# Substitutions in a nanobody against a Saprospiraceae DUF4442 protein

The starting design was a 120-residue nanobody modelled against a DUF4442 domain-containing protein from Saprospiraceae, mainly on its strands and adjoining loops. All structures and binding changes here were computed, not measured.

Target: MAFDRSLAKKLSNPWKFRLWMVKSLPMGLLSGMYIQSLDEQACVVVLKERWWIRNPFGSVFWAVMGMAAELSSGALVFAHAKGRNVKFILVGVEGEFFKKVKGKSYYFCETGSDVLRSIEQIVNPNDTSVVILQVTARDEAGQLLAEFRFRWQLKKPMN

Starting design, numbered sequentially rather than by an antibody scheme: QVQLQESGGGLVQAGGSLRLSCAASGSTYSPFYMGWYRQAPGKEREQVAGIFRNGTTLYADSVKGRFTISRDNDTVYLQMNSLKPEDTAVYYCAAEIVSRSRGGRLEQYWGQGTQVTVSS

Folding the sequences together gives this model.
């Protein structure tokens, strides 16, 4: 029906999300990422720097950044899609990196209205829609560190 | 055309306060992120503070506890207290909008800058 607020609350609860990651996303648990906030418009993921997620140059490994950025967009899609019986899958990603990531970083996806619009464009069962969700990575001062674009395919099941 | 109009700069004695404001206009969409940068003579432009549409704020270590960023719709404010001569710089407002017509790419818009001078 509408944005799943119960799911959003569960995903942004640190204990419930960690329990979910033990079973469903152990790499996410190892990374130390967590959802700071999730509402109809935006998702913010926080990634603390750990020595085991660094690349050999002392910066957070790009793939760990990508995982945090994907979570910010994917959680937003999930919370919109769950109550509407819409399936979703990541079909593409682009990224640009501007500065090395040292310390805590924030991954912000603010395109919830685009997710809703893309779902509303699915008219018939088995039709698909594709939405591109932009994510920015920033440090504690707000310095832009990286930019991502995630291509999510949405589909209503047959029935 | 997105336009940013800054105000509130000026000359102030050390220990004093100033309040900067910046209004974004000409956009169909509210900026997802707005922030303040500064550039002192002979130095690179640096991020000072930023605020997301959801109210989350970020600050450079050099201004934490002294500067407060806030936002009312498409207008951002920077309250600068306990100013130091080191804070002397041109302060720039920036807004970030995600362009659906350009494949979801981030577009940054900048104000003209406002001078802040802190005297001893």
């Amino acid at each position: 029906m509408a944005f799943d607020r119960s799911l959003a609350k569960k995903l942004s609860n640190p204990w419930k999300f960690r329990l979910w990651m033990v079973k469903s996303l152990p790499m996410g648990l190892l990374s130390g990422m967590y959802i700071q906030s999730l509402d109809e418009q935006a998702c913010v993921v926080v990634l603390k720097e750990r020595w085991w997620i660094r690349n050999p140059f002392g910066s957070v490994f790009w793939a760990v950044m990508g995982m945090a950025a994907e979570l910010s967009s994917g959680a937003l899609v999930f919370a919109h899609a769950k109550g509407r019986n819409v399936k979703f899958i990541l079909v593409g990603v682009e990224g640009e990196f501007f500065k090395k990531v040292k310390g805590k970083s924030y991954y912000f996806c603010e395109t919830g209205s685009d997710v809703l619009r893309s779902i509303e464009q699915i008219v018939n069962p088995n039709d698909t829609s594709v939405v591109i969700l932009q994510v920015t990575a920033r440090d504690e001062a707000g310095q832009l560190l990286a930019e991502f674009r995630f291509r999510w395919q949405l589909k209503k099941p047959m029935n | 055309q997105v336009q940013l109009q800054e105000s509130g700069g000026g000359l102030v004695q050390a220990g004093g306060s100033l309040r900067l404001s910046c209004a974004a206009s000409g956009s169909t969409y509210s900026p997802f992120y707005m922030g303040w940068y500064r550039q002192a003579p002979g130095k690179e432009r640096e991020q000072v503070a930023g605020i997301f549409r959801n109210g989350t704020t970020l600050y450079a270590d050099s201004v934490k506890g002294r500067f407060t960023i806030s936002r009312d719709n498409d207008t951002v404010y920077l309250q600068m207290n306990s100013l130091k001569p080191e804070d002397t710089a041109v302060y720039y407002c920036a807004a970030e909008i995600v362009s659906r017509s350009r494949g979801g790419r981030l577009e940054q818009y900048w104000g003209q800058g406002t001078q802040v001078t802190v005297s001893s």

The binder's Tyr33 (CDR1), Phe52 (CDR2) and Glu96 (CDR3) converged on target Arg138, with Glu96 forming a salt bridge. Elsewhere in CDR3, Arg100 paired with target Asp114, and Leu106 lay against target Leu144 and Glu147. Each variant was compared with the parent sequence, the best design up to that point.

## Gly103Lys + Arg105Asp

This CDR3 pair was predicted to be strongly deleterious, and the variant could not be placed reliably. Gly103 had grazed target Ile132 and Arg149, while Arg105 had formed salt bridges with the target's own Glu94 and Glu96. Aspartate might repel those glutamates, and lysine might repel Arg149.

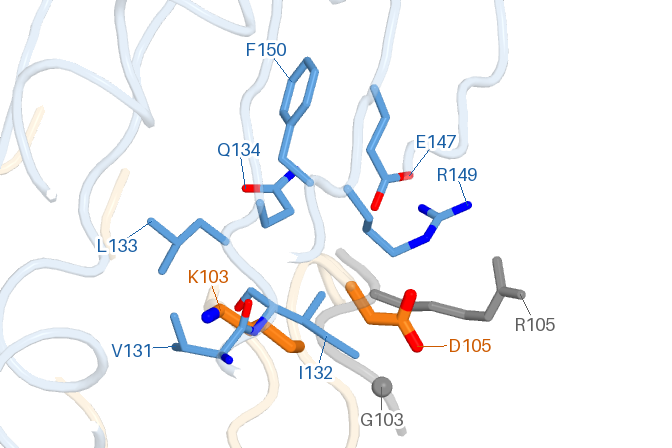
Gly103Lys + Arg105Asp overlaid on the parent pose near target Ile132, Glu147 and Arg149, with old side chains gray, new ones orange and target residues blue. These views use one predicted model apiece and draw its polar contacts as dashes; the text goes by what most predictions agree on, which may be fewer bonds.

## Arg53Leu + Asn54Trp

These CDR2 substitutions ranked far lower and left the binding position uncertain. Arg53 had only brushed target Glu110 and Asn54 had no stable partner, so lost contacts explained little.

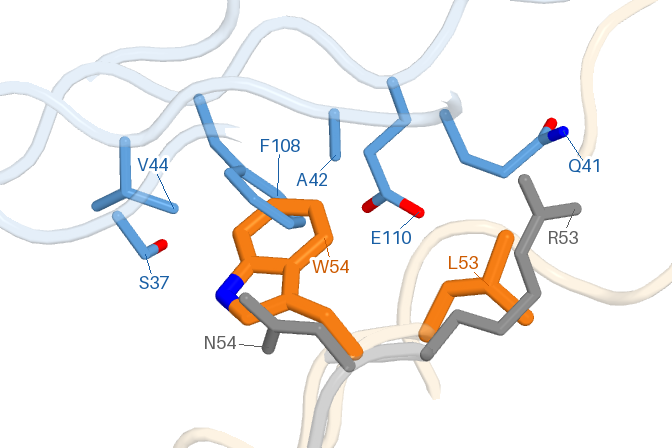
Arg53Leu + Asn54Trp overlaid on the parent pose near target Ala42, Phe108 and Glu110.

## Asn54Gln

This variant was a poorer predicted binder, with no dependable pose. It merely lengthened an amide side chain that had no consistent target contact, and the cause was unclear.

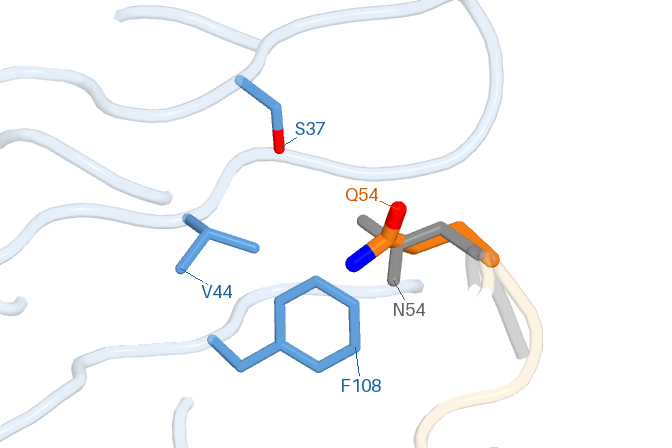
Asn54Gln overlaid on the parent pose near target Ser37, Val44 and Phe108.

## Tyr33Trp + Asn54Gln

The calculation heavily disfavored this combination, which also lacked a reliable pose. Tyr33 had rested against target Arg138. Since Asn54Gln alone had cost less, the bulkier indole probably added to the penalty.

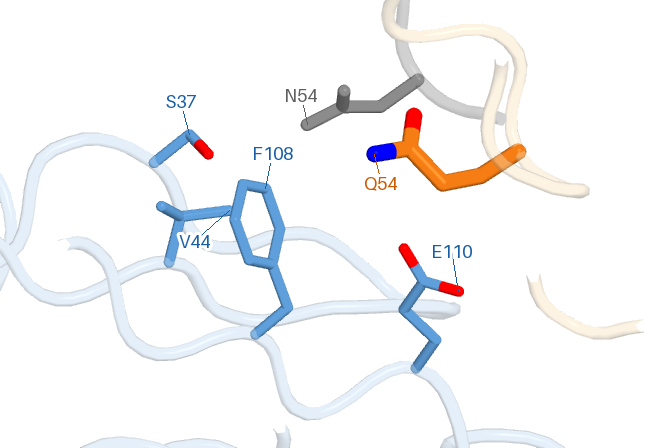
Asn54Gln near target Ser37, Val44, Phe108 and Glu110.

## Tyr33Asp + Phe52Trp

This pair was computed to be highly unfavorable, and no convincing complex emerged. Both original rings had contacted target Arg138, and Phe52 also met target Phe108. Aspartate offered a complementary charge, but losing one ring while enlarging the other may have spoiled the fit.

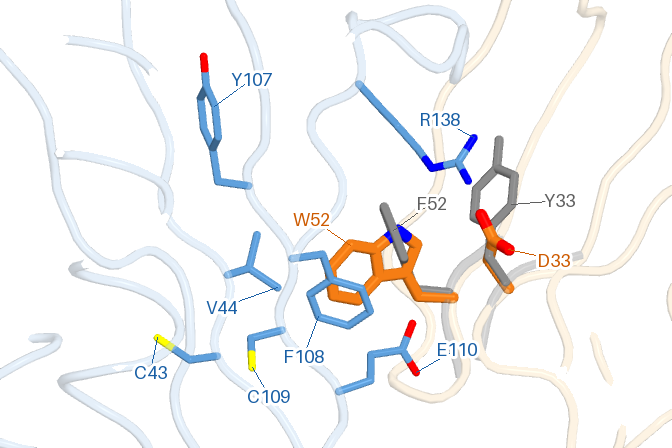
Tyr33Asp + Phe52Trp overlaid on the parent pose near target Phe108, Glu110 and Arg138.

## Phe32Val + Val98Ile

Together these were predicted to be beneficial, and the variant became the parent sequence. In CDR1, Phe32 had leaned on target Glu110 and Thr111, whereas valine just reached Glu110. In CDR3, isoleucine kept the contact with target Gln134 using a slightly larger side chain. Neither substitution could be credited separately.

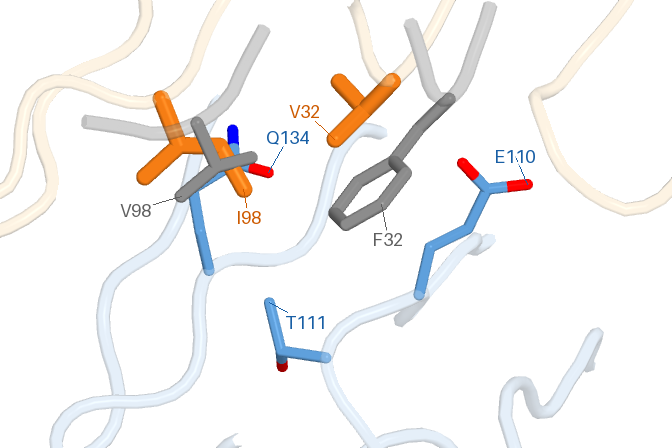
Phe32Val + Val98Ile with target Glu110, Thr111 and Gln134.

## Tyr33His + Leu58Thr

This variant ranked lower. Histidine stayed against target Arg138 but lacked the hydrogen bond that Tyr33 made to the target Gly142 backbone in the new parent. In CDR2, threonine hydrogen-bonded to the target Ala141 backbone but gave up leucine's contacts with target Phe108, Arg138 and Glu140. The new bond apparently did not repay those losses.

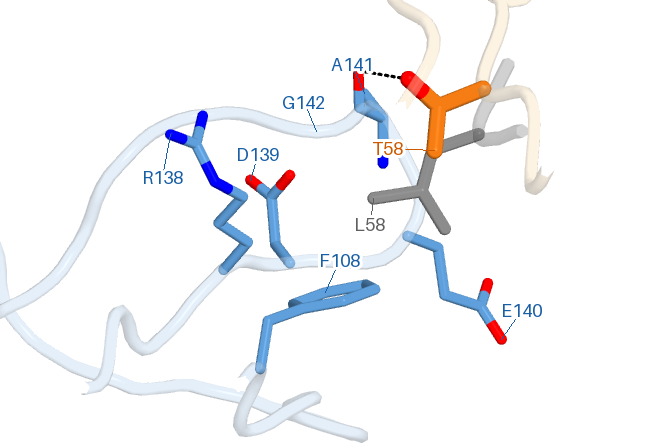
Leu58Thr with target Phe108 and Arg138 through Gly142.

## Asn54Gln after Phe32Val + Val98Ile

In this background Asn54Gln was predicted to be neutral and was not kept. Asparagine now touched target Ala42, and glutamine reached Glu110 as well, while binder Arg53 gained a salt bridge to that glutamate. The added contacts brought no clear computed gain.

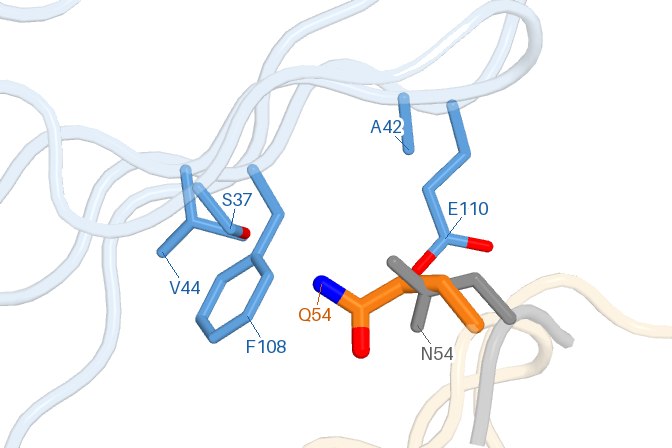
Asn54Gln with target Ala42, Val44, Phe108 and Glu110.

## Gly103Ile + Gly104Glu

Replacing both CDR3 glycines gave a much poorer predicted binder with an uncertain pose. They had only skimmed the target around Ile132, Gln134, Glu147 and Arg149. Side chains may have crowded this surface or restricted backbone angles that the loop needed.

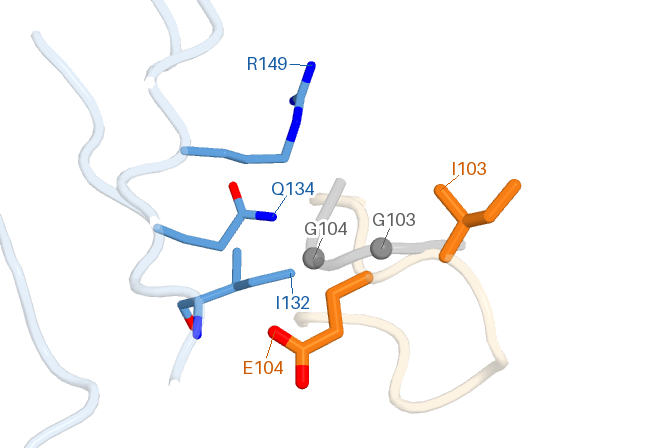
Gly103Ile + Gly104Glu near target Ile132, Gln134 and Arg149.

## Leu58Asn

Asparagine at position 58 was computed to be unfavorable. It touched target Ala141 and Gly142 but lost leucine's reach to Phe108, Arg138 and Glu140, and binder Tyr33 lost its hydrogen bond. A small polar group seemed ill-suited to spanning this partly nonpolar patch.

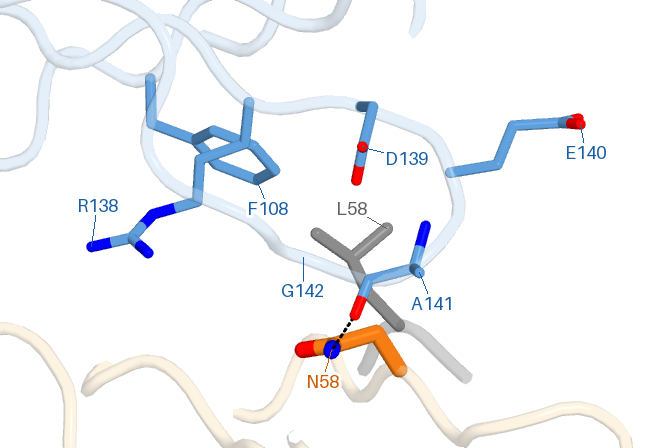
Leu58Asn with target Phe108, Arg138, Ala141 and Gly142.

## Tyr33Val

Tyr33Val was disfavored by the calculation. Valine hardly reached target Arg138 and could not hydrogen-bond to target Gly142 as tyrosine had. Binder framework residue Gln47 gained backbone bonds to that target loop, but these apparently could not replace a ring against the arginine.

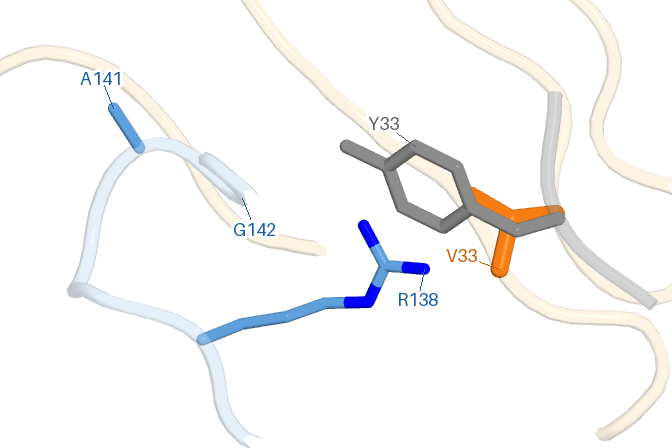
Tyr33Val with target Arg138, Ala141 and Gly142.

## Leu58Asn + Glu96Asp

This variant ranked far lower and could not be positioned with confidence. The penalty exceeded that of Leu58Asn alone, suggesting that the shorter aspartate struggled to maintain binder Glu96's salt bridge with target Arg138.

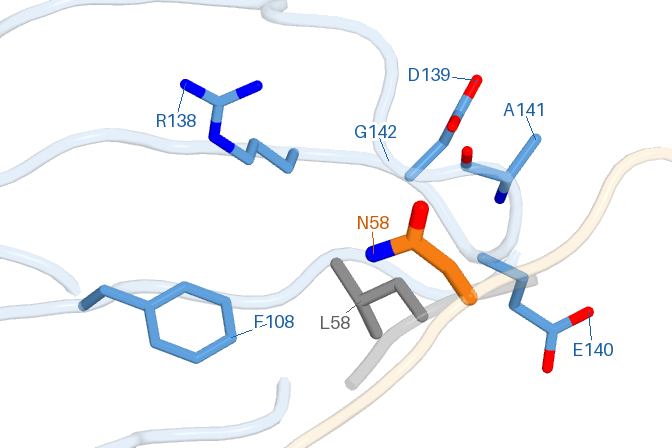
Leu58Asn with target Phe108, Arg138, Glu140 and Gly142.

## Tyr59Leu

This CDR2 substitution was predicted to be neutral, so tyrosine stayed. Both residues bonded to target Glu140 backbone to backbone, an interaction that needs no particular side chain.

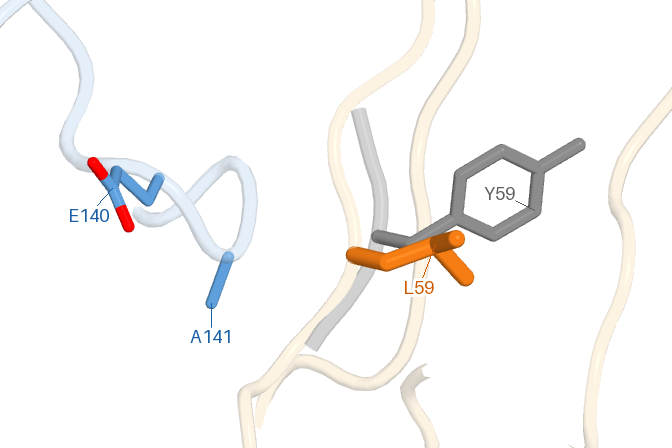
Tyr59Leu beside target Glu140 and Ala141.

## Phe52Met

Methionine at position 52 was strongly favored by the calculation and entered the parent sequence. It contacted target Phe108, Glu110 and Arg138 as phenylalanine had, and binder Tyr33 lost its bond to target Gly142. The contacts alone did not explain the gain, though a flexible, unbranched chain may have fitted this space better than a rigid ring.

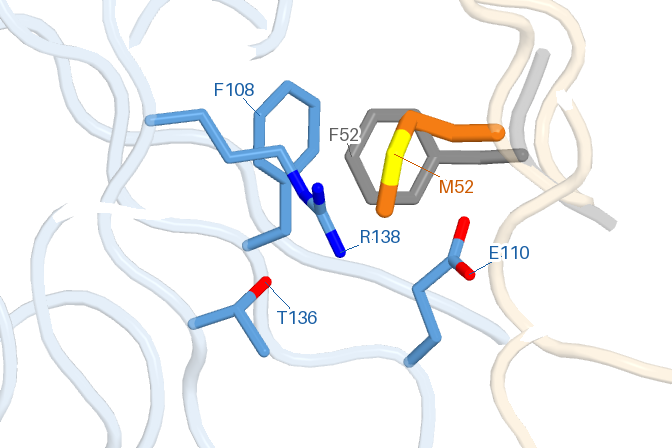
Phe52Met with target Phe108, Glu110, Thr136 and Arg138.

## Tyr33Phe + Asn54Gln

The pair gave a better predicted binder and was carried forward. Phenylalanine kept a ring on target Arg138, shedding a hydroxyl that no longer bonded to Gly142. Glutamine retained asparagine's backbone hydrogen bond to target Glu110 and spread across Ala42, Val44 and Phe108, while binder Arg53 gained a salt bridge to Glu110. Either substitution could have contributed.

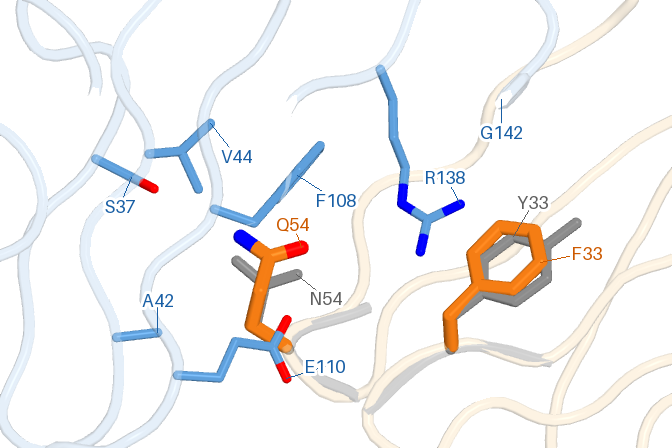
Tyr33Phe + Asn54Gln with target Ala42, Val44, Phe108, Glu110 and Arg138.

## Thr56Leu + Leu58Ile

These CDR2 substitutions were predicted to be strongly deleterious. Leu56 touched target Phe108 as threonine had, but Ile58 lost leucine's contacts with target Tyr106 and Glu140. Binder Met52 also left target Arg138, and Gln54 lost its backbone bond to target Glu110. Added bulk or altered branching may have shifted the loop.

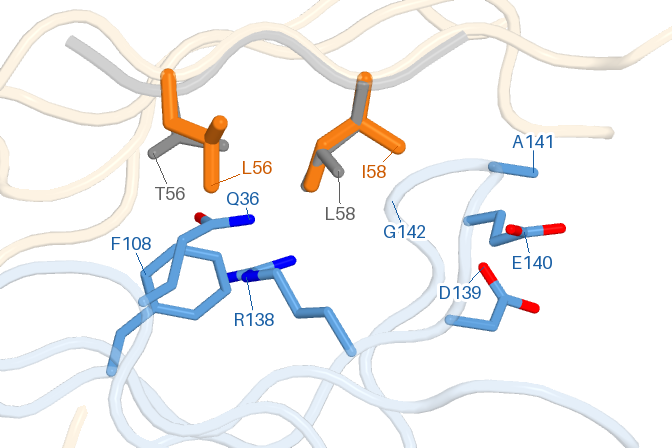
Thr56Leu + Leu58Ile with target Phe108, Arg138, Glu140 and Gly142.

## Val32Phe + Gln54Asn

Restoring these starting residues ranked lower, and the parent sequence stood. Phe32 regained target Thr111, but Asn54 lacked glutamine's side-chain contacts with target Val44, Phe108 and Glu110. Binder Arg53 traded its Glu110 salt bridge for a backbone hydrogen bond. The result was consistent with a useful role for Gln54, without isolating it.

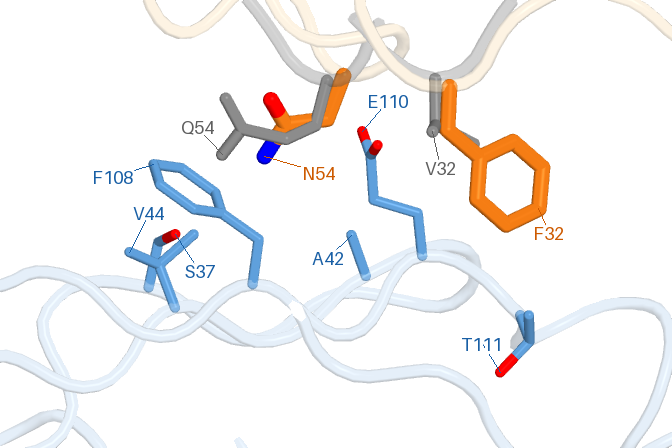
Val32Phe + Gln54Asn with target Ala42, Val44, Phe108, Glu110 and Thr111.

## The final design and the target's preferences

The best design carried Phe32Val + Tyr33Phe + Phe52Met + Asn54Gln + Val98Ile. It was a much better predicted binder than the start, with a confidently modelled interface.

Final design: QVQLQESGGGLVQAGGSLRLSCAASGSTYSPVFMGWYRQAPGKEREQVAGIMRQGTTLYADSVKGRFTISRDNDTVYLQMNSLKPEDTAVYYCAAEIISRSRGGRLEQYWGQGTQVTVSS

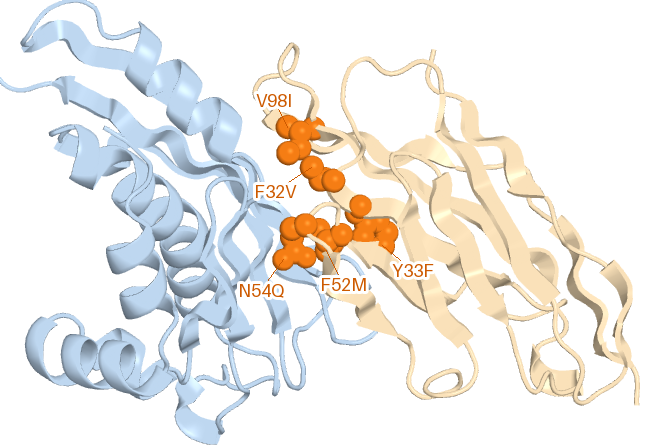
The final complex, with the target pale blue, the binder pale orange and side chains that differ from the start as orange spheres.

The predictions favored a close fit around target Arg138 and Phe108: a phenyl ring at binder position 33, flexible methionine at 52, leucine at 58 and full-length glutamate at 96. Val32 and Ile98 were favored as a pair. Gln54, with Arg53 engaging target Glu110, featured in a gain only alongside Phe33 in the Met52 background. The retained CDR3 used Arg100 to pair with target Asp114 and Leu106 to cover target Thr136, Leu144 and Glu147, though neither was varied.

The calculation disfavored a small residue at binder position 33 and a polar one at 58. Variants that introduced tryptophan at 33, 52 or 54, replaced the glycines at 103 and 104, reversed the charge at 105, or combined Leu56 with Ile58 all ranked far lower, although each involved paired substitutions. Overall, the predictions favored modest adjustments of shape that preserved the packing and salt bridge around target Arg138.